The target is a bacterial anti-sigma factor antagonist.

Target sequence: MPHEFSCAVSYATGRIALPADGVQPVTSTSFSVTIRQAGEVSLLDVTGRLTTFESGALRDCISRLLKQGRKKIVLGLSGLQYLDSSGIGELARTYVSVVKQGGEMKVVGLSSKIEEILKITKLYQVLPEFPDEQTALQSFPESRDKSRS

Starting binder sequence: SPEAPLEKVRKILLDRREAFLSGAAEKEINEEKKGYSEETKKEIRSTPQDFKENINEFVDAFLKDID

Here is the predicted structure of the unmutated complex.
Amino acid sequence: MPHEFSCAVSYATGRIALPADGVQPVTSTSFSVTIRQAGEVSLLDVTGRLTTFESGALRDCISRLLKQGRKKIVLGLSGLQYLDSSGIGELARTYVSVVKQGGEMKVVGLSSKIEEILKITKLYQVLPEFPDEQTALQSFPESRDKSRS
Amino acid sequence: SPEAPLEKVRKILLDRREAFLSGAAEKEINEEKKGYSEETKKEIRSTPQDFKENINEFVDAFLKDID
């Protein structure tokens, strides 16, 4: 069973601190990233809106994973309700960051609405999209005969 | 290799910037919108202009980051 890990907090800054501090300023535009682990793959589940006000949260999650050496990423967008140009840019720069570190980022769960927004930039053409999480997980070449050393 | 995916992103962003400058992107998007719900049309109405204003900035910064 995958471990759950909320990246938006990096618990260190106060673990989302949401409940523990009893004091989150509630935002009217919720956005969250939840991280699960499946072997070497990190599964990020995104919900809410990714806009200028939420910009940076996904990038912070990815940066932390990359620093931990976790370079196989599946980004689940089924809970994503909206992107603006800032969110689109964040997705593109996140993808670049992963690729520059020698990693792979795959995408699942695009709604037709988000797909239409991504078509405006054509960036959906570079994001490896898969029909579901299981198919994306199986696409990583870990089971190939690369294991020789 | 990492270079090939990065070059693909570079090409897509540069081509899309050109399409916005020529007006071709707006025409294409307006045709695509004909199939959208009215709510979606309202939510993405400003997206071509918003993206045009921001993608130039991102493309320049992105190319700098790649190089």

Every structure and outcome described here is a computed prediction rather than an experimental measurement.

In the binder's Glu28→Leu variant, the predicted interaction with the target is weakened. Glu28, in helix 2, forms a salt bridge with target Lys122, a pairing that leucine cannot make. The variant has no reliably modelled binding arrangement, so the loss cannot be assigned to that bridge alone. The starting design remains the parent sequence.

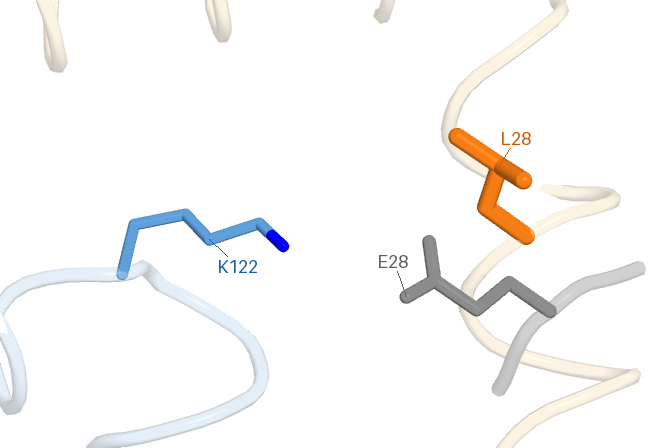
Glu28→Leu beside target Lys122, with the old side chain in gray, the new one in orange and the target in blue. Here and below, any dashes link polar atoms that lie close in one sampled model; a bond that most other predictions lack is treated as absent in the text.

With Arg16→Ala introduced, the computed affinity holds steady. Arg16, in helix 1, hydrogen-bonds to the backbone of target Ile120 and lies against Thr121 and Lys122. Alanine keeps only the Lys122 contact, while binder Phe20 now meets target Thr121. This replacement contact, and relief of the repulsion between arginine and lysine, may offset the losses. The parent sequence keeps Arg16.

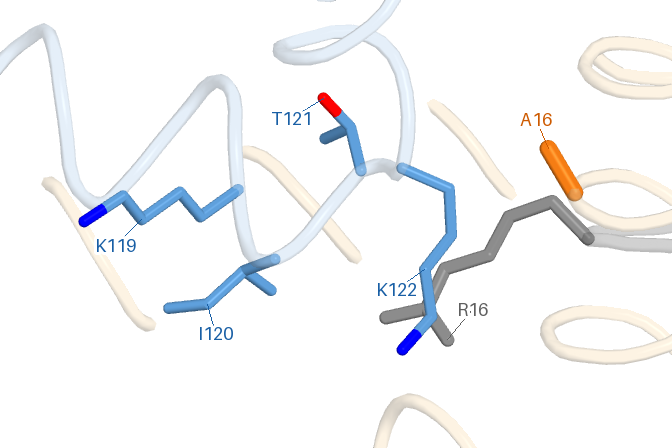
Arg16→Ala with target Lys119, Ile120, Thr121 and Lys122.

Once Phe51→Ser is introduced, the modelled interaction weakens. The ring of Phe51, in helix 3, rests on target Thr121, whereas the serine variant cannot be placed on the target with confidence. A small polar side chain probably fails to replace the ring's nonpolar surface, and Phe51 stays.

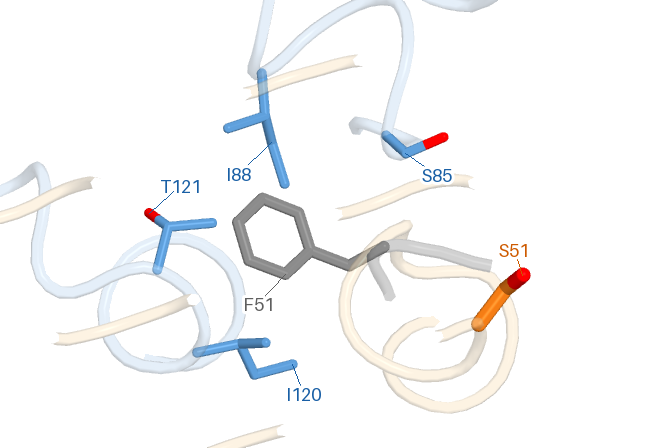
Phe51→Ser laid onto the parent's pose, with target Ser85, Ile88, Ile120 and Thr121.

For the Tyr36→His variant, binding is expected to stay level with the parent sequence. This binder loop residue lies against target Glu116, and histidine keeps the contact while adding a hydrogen bond. Binder Glu32 also comes close to the same target glutamate, where repulsion may cancel any benefit. The substitution is not carried forward.

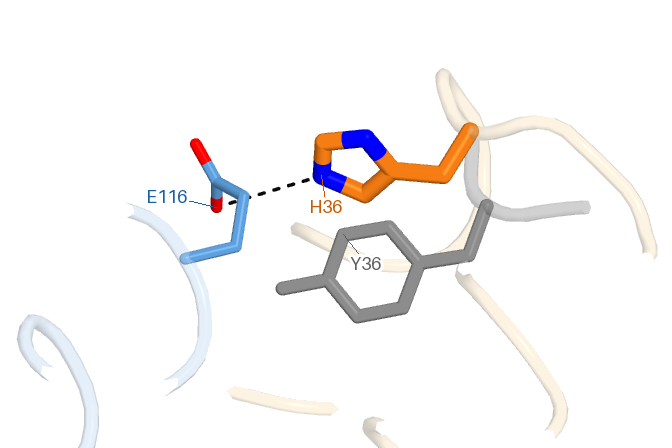
Tyr36→His beside target Glu116.

With Lys8→Leu included, the binder is predicted to track the parent sequence closely. Lys8, in helix 1, hydrogen-bonds to the backbone of target Gln125 and touches Val126. Leucine retains only the nonpolar contact, which suggests that the hydrogen bond contributes little. Lysine is kept.

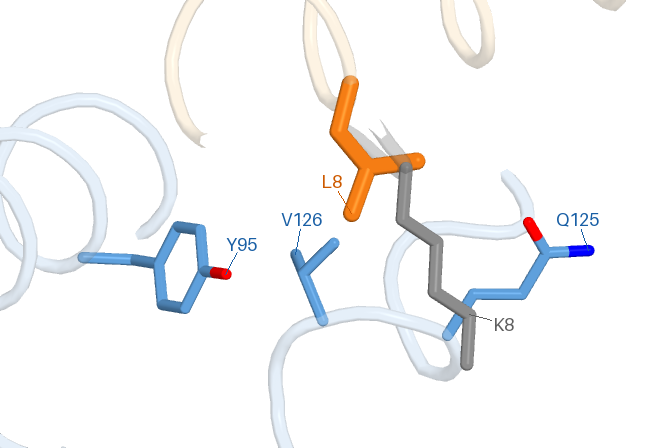
Lys8→Leu with target Tyr95, Gln125 and Val126.

In the Asp65→Pro variant, the computed interaction is preserved. Asp65 forms a salt bridge with target Arg93 and, through its backbone, a hydrogen bond to target Lys100. Proline makes no lasting contact, but the backbone of binder Ala61 now bonds to Arg93. That compensation, and a location at the end of helix 3, may explain the tolerance. The parent sequence is unchanged.

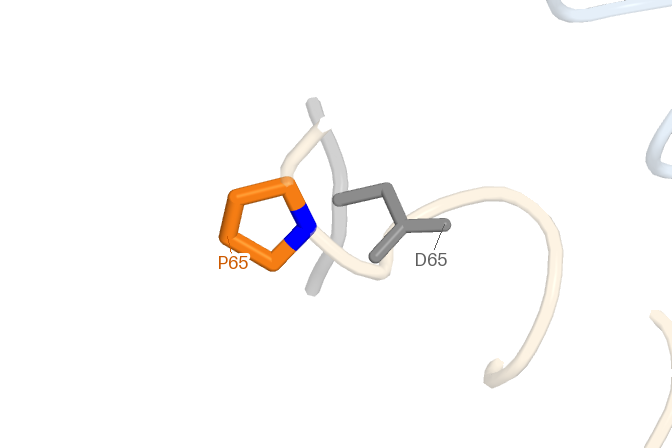
Asp65→Pro, with the old binder laid onto the new pose and no target residue near enough to draw.

With Arg10→Lys introduced, the predicted affinity holds steady. Neither side chain makes a persistent contact with the target from this position in helix 1, and the positive charge is conserved, so the interface probably registers little difference. Arg10 remains.

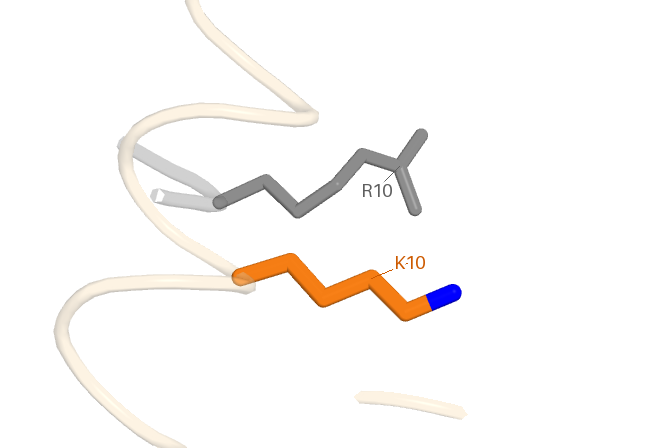
Arg10→Lys, with no target residue close enough to be shown.

Once Phe51→Asn is introduced, the modelled interaction weakens, and the substitution is dropped. As with serine, removing the ring that meets target Thr121 leaves the binding arrangement uncertain. Asparagine is larger than serine but still polar, so both results point to a need for nonpolar bulk here.

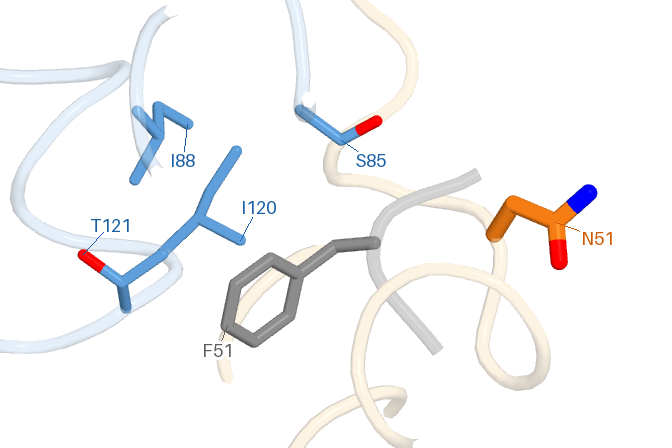
Phe51→Asn superposed on the parent's pose, with target Ser85, Ile88, Ile120 and Thr121.

For the Phe62→Thr variant, binding is expected to increase greatly relative to the parent sequence. Phe62, in helix 3, contacts target Val96, whereas threonine sits against target Ala92 and Arg93. Along the same binder helix, Thr47 gains a hydrogen bond to target Tyr82, Phe58 reaches target Leu123, and Ala61 meets target Arg93. The smaller side chain plausibly lets the whole helix seat better. This variant becomes the parent sequence.

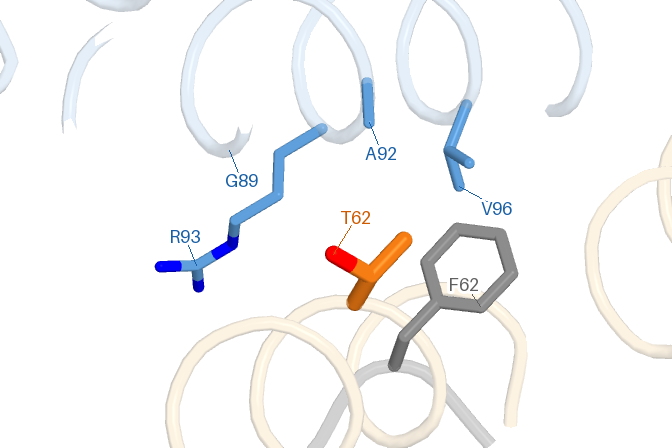
Phe62→Thr with target Gly89, Ala92, Arg93 and Val96.

With Asp50→Pro included, the binder is predicted to underperform the parent sequence by a wide margin. Although close to the like charge of target Asp84, Asp50 hydrogen-bonds to both the backbone and the side chain of target Ser85. Proline only grazes that serine, and binder contacts with target Tyr82, Ile120 and Lys122 also lapse. Lost hydrogen bonds and distortion of helix 3 may both contribute. Asp50 is retained.

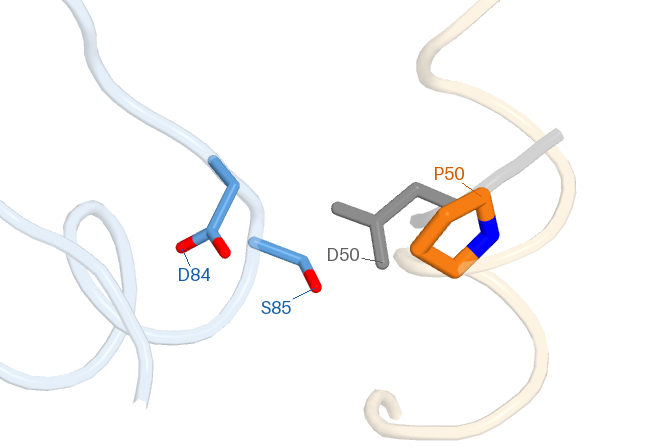
Asp50→Pro beside target Asp84 and Ser85.

In the Glu32→Arg variant, the predicted interaction is strengthened. Glu32, in helix 2, scarcely reaches target Lys122, while arginine forms a salt bridge with target Glu116 and lies against Lys119. A long, positive side chain appears to suit the nearby carboxylate, even though binder Lys8 and Thr47 lose their respective contacts with target Val126 and Tyr82. Arg32 joins Thr62 in the parent sequence.

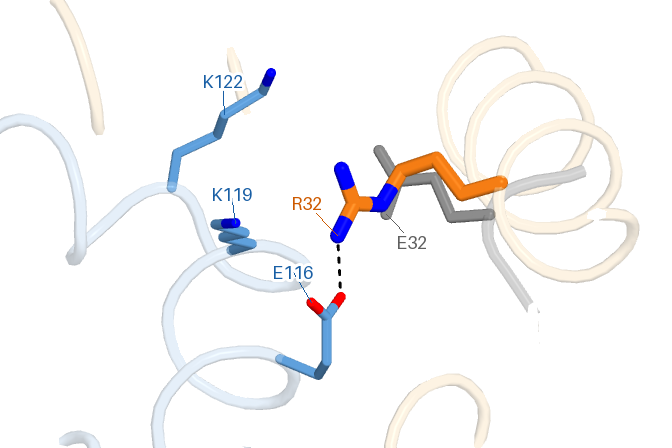
Glu32→Arg with target Glu116, Lys119 and Lys122.

With Asp67→Asn introduced, the computed affinity holds steady. The binder's terminal residue only brushes target Lys100 in either form, so its negative charge seems to offer little. The substitution is not kept.

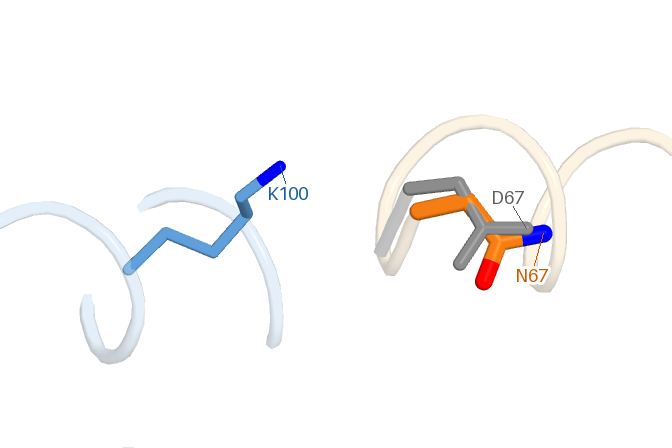
Asp67→Asn beside target Lys100.

Once Thr62→Phe is introduced, the modelled interaction weakens sharply. The restored ring contacts target Val96 in place of Arg93, while binder Ala61 parts from target Arg93 and binder Thr47 from target Ile117. This reversal supports the inference that phenylalanine here hinders the seating of helix 3, with or without Arg32. Threonine stays.

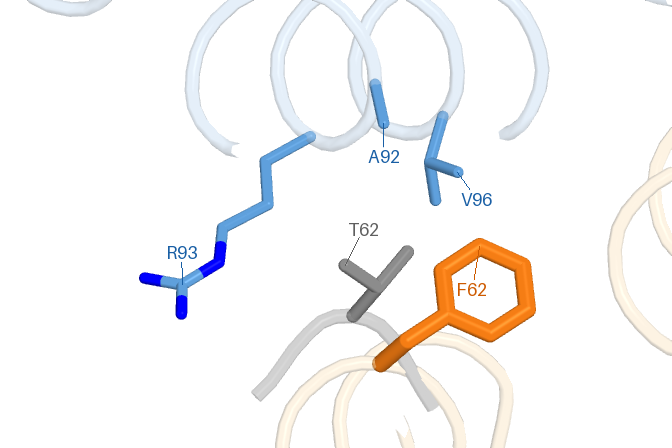
Thr62→Phe with target Ala92, Arg93 and Val96.

For the Phe58→Trp variant, binding is expected to stay level with the parent sequence. Phe58, in helix 3, covers target Ile88, Gly89 and Ala92, and tryptophan trades Ala92 for Ser85. The absence of a side chain on target Gly89 may leave room for either ring. Other contacts are redistributed, with binder Asp15 replacing Glu28 as the salt-bridge partner of target Lys122. Phe58 is retained.

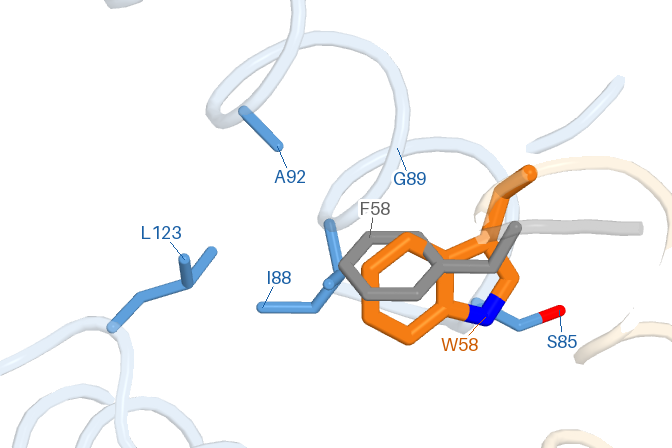
Phe58→Trp with target Ser85, Ile88, Gly89, Ala92 and Leu123.

With Asp65→Ser included, the binder is predicted to track the parent sequence closely. Asp65 now forms salt bridges with target Arg59 and Arg93. Serine gives these up but still touches Arg93 and keeps the backbone hydrogen bond to target Lys100, while binder Thr62 gains a hydrogen bond to Arg93. As with proline, the charge appears dispensable. The parent sequence stays as it is.

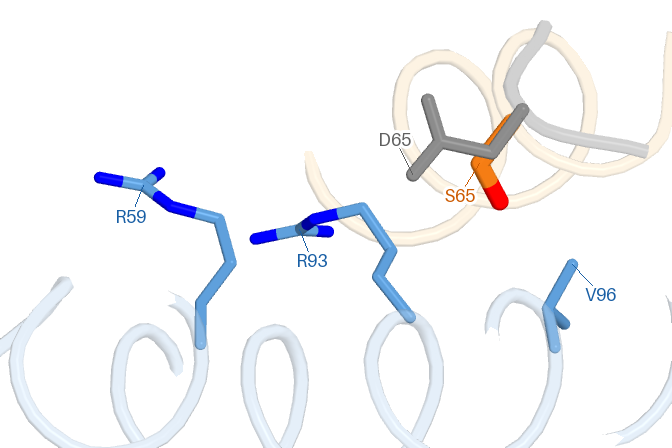
Asp65→Ser with target Arg59, Arg93 and Val96.

In the Ser46→Glu variant, the computed interaction is preserved. Ser46, in helix 3, makes only a glancing contact with target Tyr82, and glutamate finds no stable partner, probably remaining exposed to water. Serine is kept.

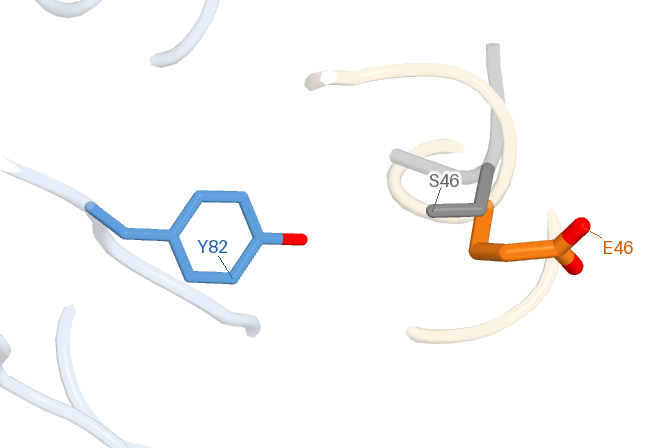
Ser46→Glu near target Tyr82.

With Pro48→Leu introduced, the predicted affinity rises greatly. Both residues rest on target Ile120. Binder Lys8 gains packing against target Gln125 and Val126, and binder Asp15 takes over from Glu28 at target Lys122, while binder Arg32 and Thr47 lose contact with target Lys119 and Ile120, respectively. Similar shifts accompany Phe58→Trp without benefit, so the contacts alone do not explain the gain. Leucine may steady helix 3 by restoring the backbone amide hydrogen that proline lacks. The substitution is carried forward.

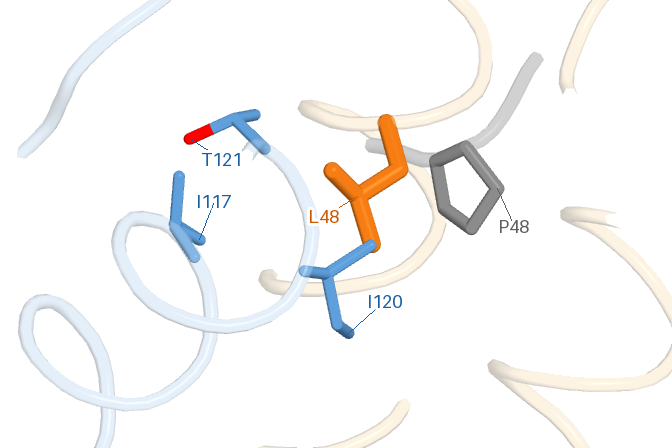
Pro48→Leu with target Ile117, Ile120 and Thr121.

The best design of the series carries Glu32→Arg + Pro48→Leu + Phe62→Thr. It is predicted to bind far better than the starting design, and its interface is modelled with confidence.

Final binder sequence: SPEAPLEKVRKILLDRREAFLSGAAEKEINERKKGYSEETKKEIRSTLQDFKENINEFVDATLKDID

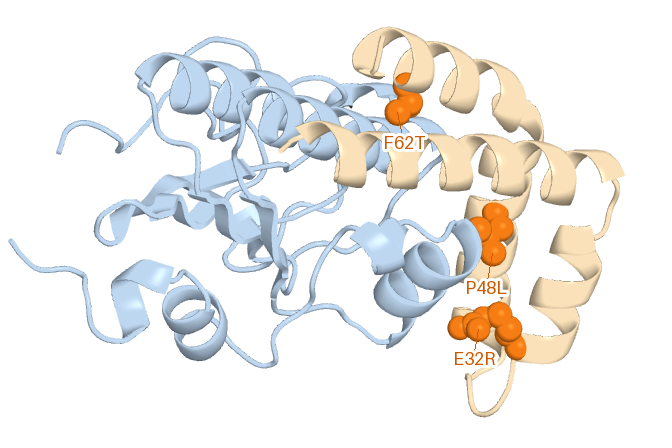
The whole final complex, with the target in pale blue, the binder in pale orange and the side chains from Glu32→Arg + Pro48→Leu + Phe62→Thr as orange spheres.

Against this target, the predictions favor a binder whose third helix fits closely and carries the most sensitive positions. They favor leucine at 48 against target Ile120, a hydrogen-bonding aspartate at 50 for target Ser85, and a large nonpolar ring at 51 against target Ile88 and Thr121. Position 58 accepts phenylalanine or tryptophan over target Gly89, while position 62 does best with the compact threonine beside target Arg93.

In helix 2, the predictions prefer arginine at 32, paired with target Glu116, and glutamate over leucine at 28, although the final design lacks that glutamate's salt bridge. Helix 1 adds nonpolar contacts with target Tyr95, Val96, Val99 and Val126, though their importance is largely untested. The polar side-chain contacts of binder positions 8, 16 and 65 can each be surrendered at little predicted cost. The choices to avoid are proline at 48 or 50, a small polar residue at 51, phenylalanine at 62 and leucine at 28.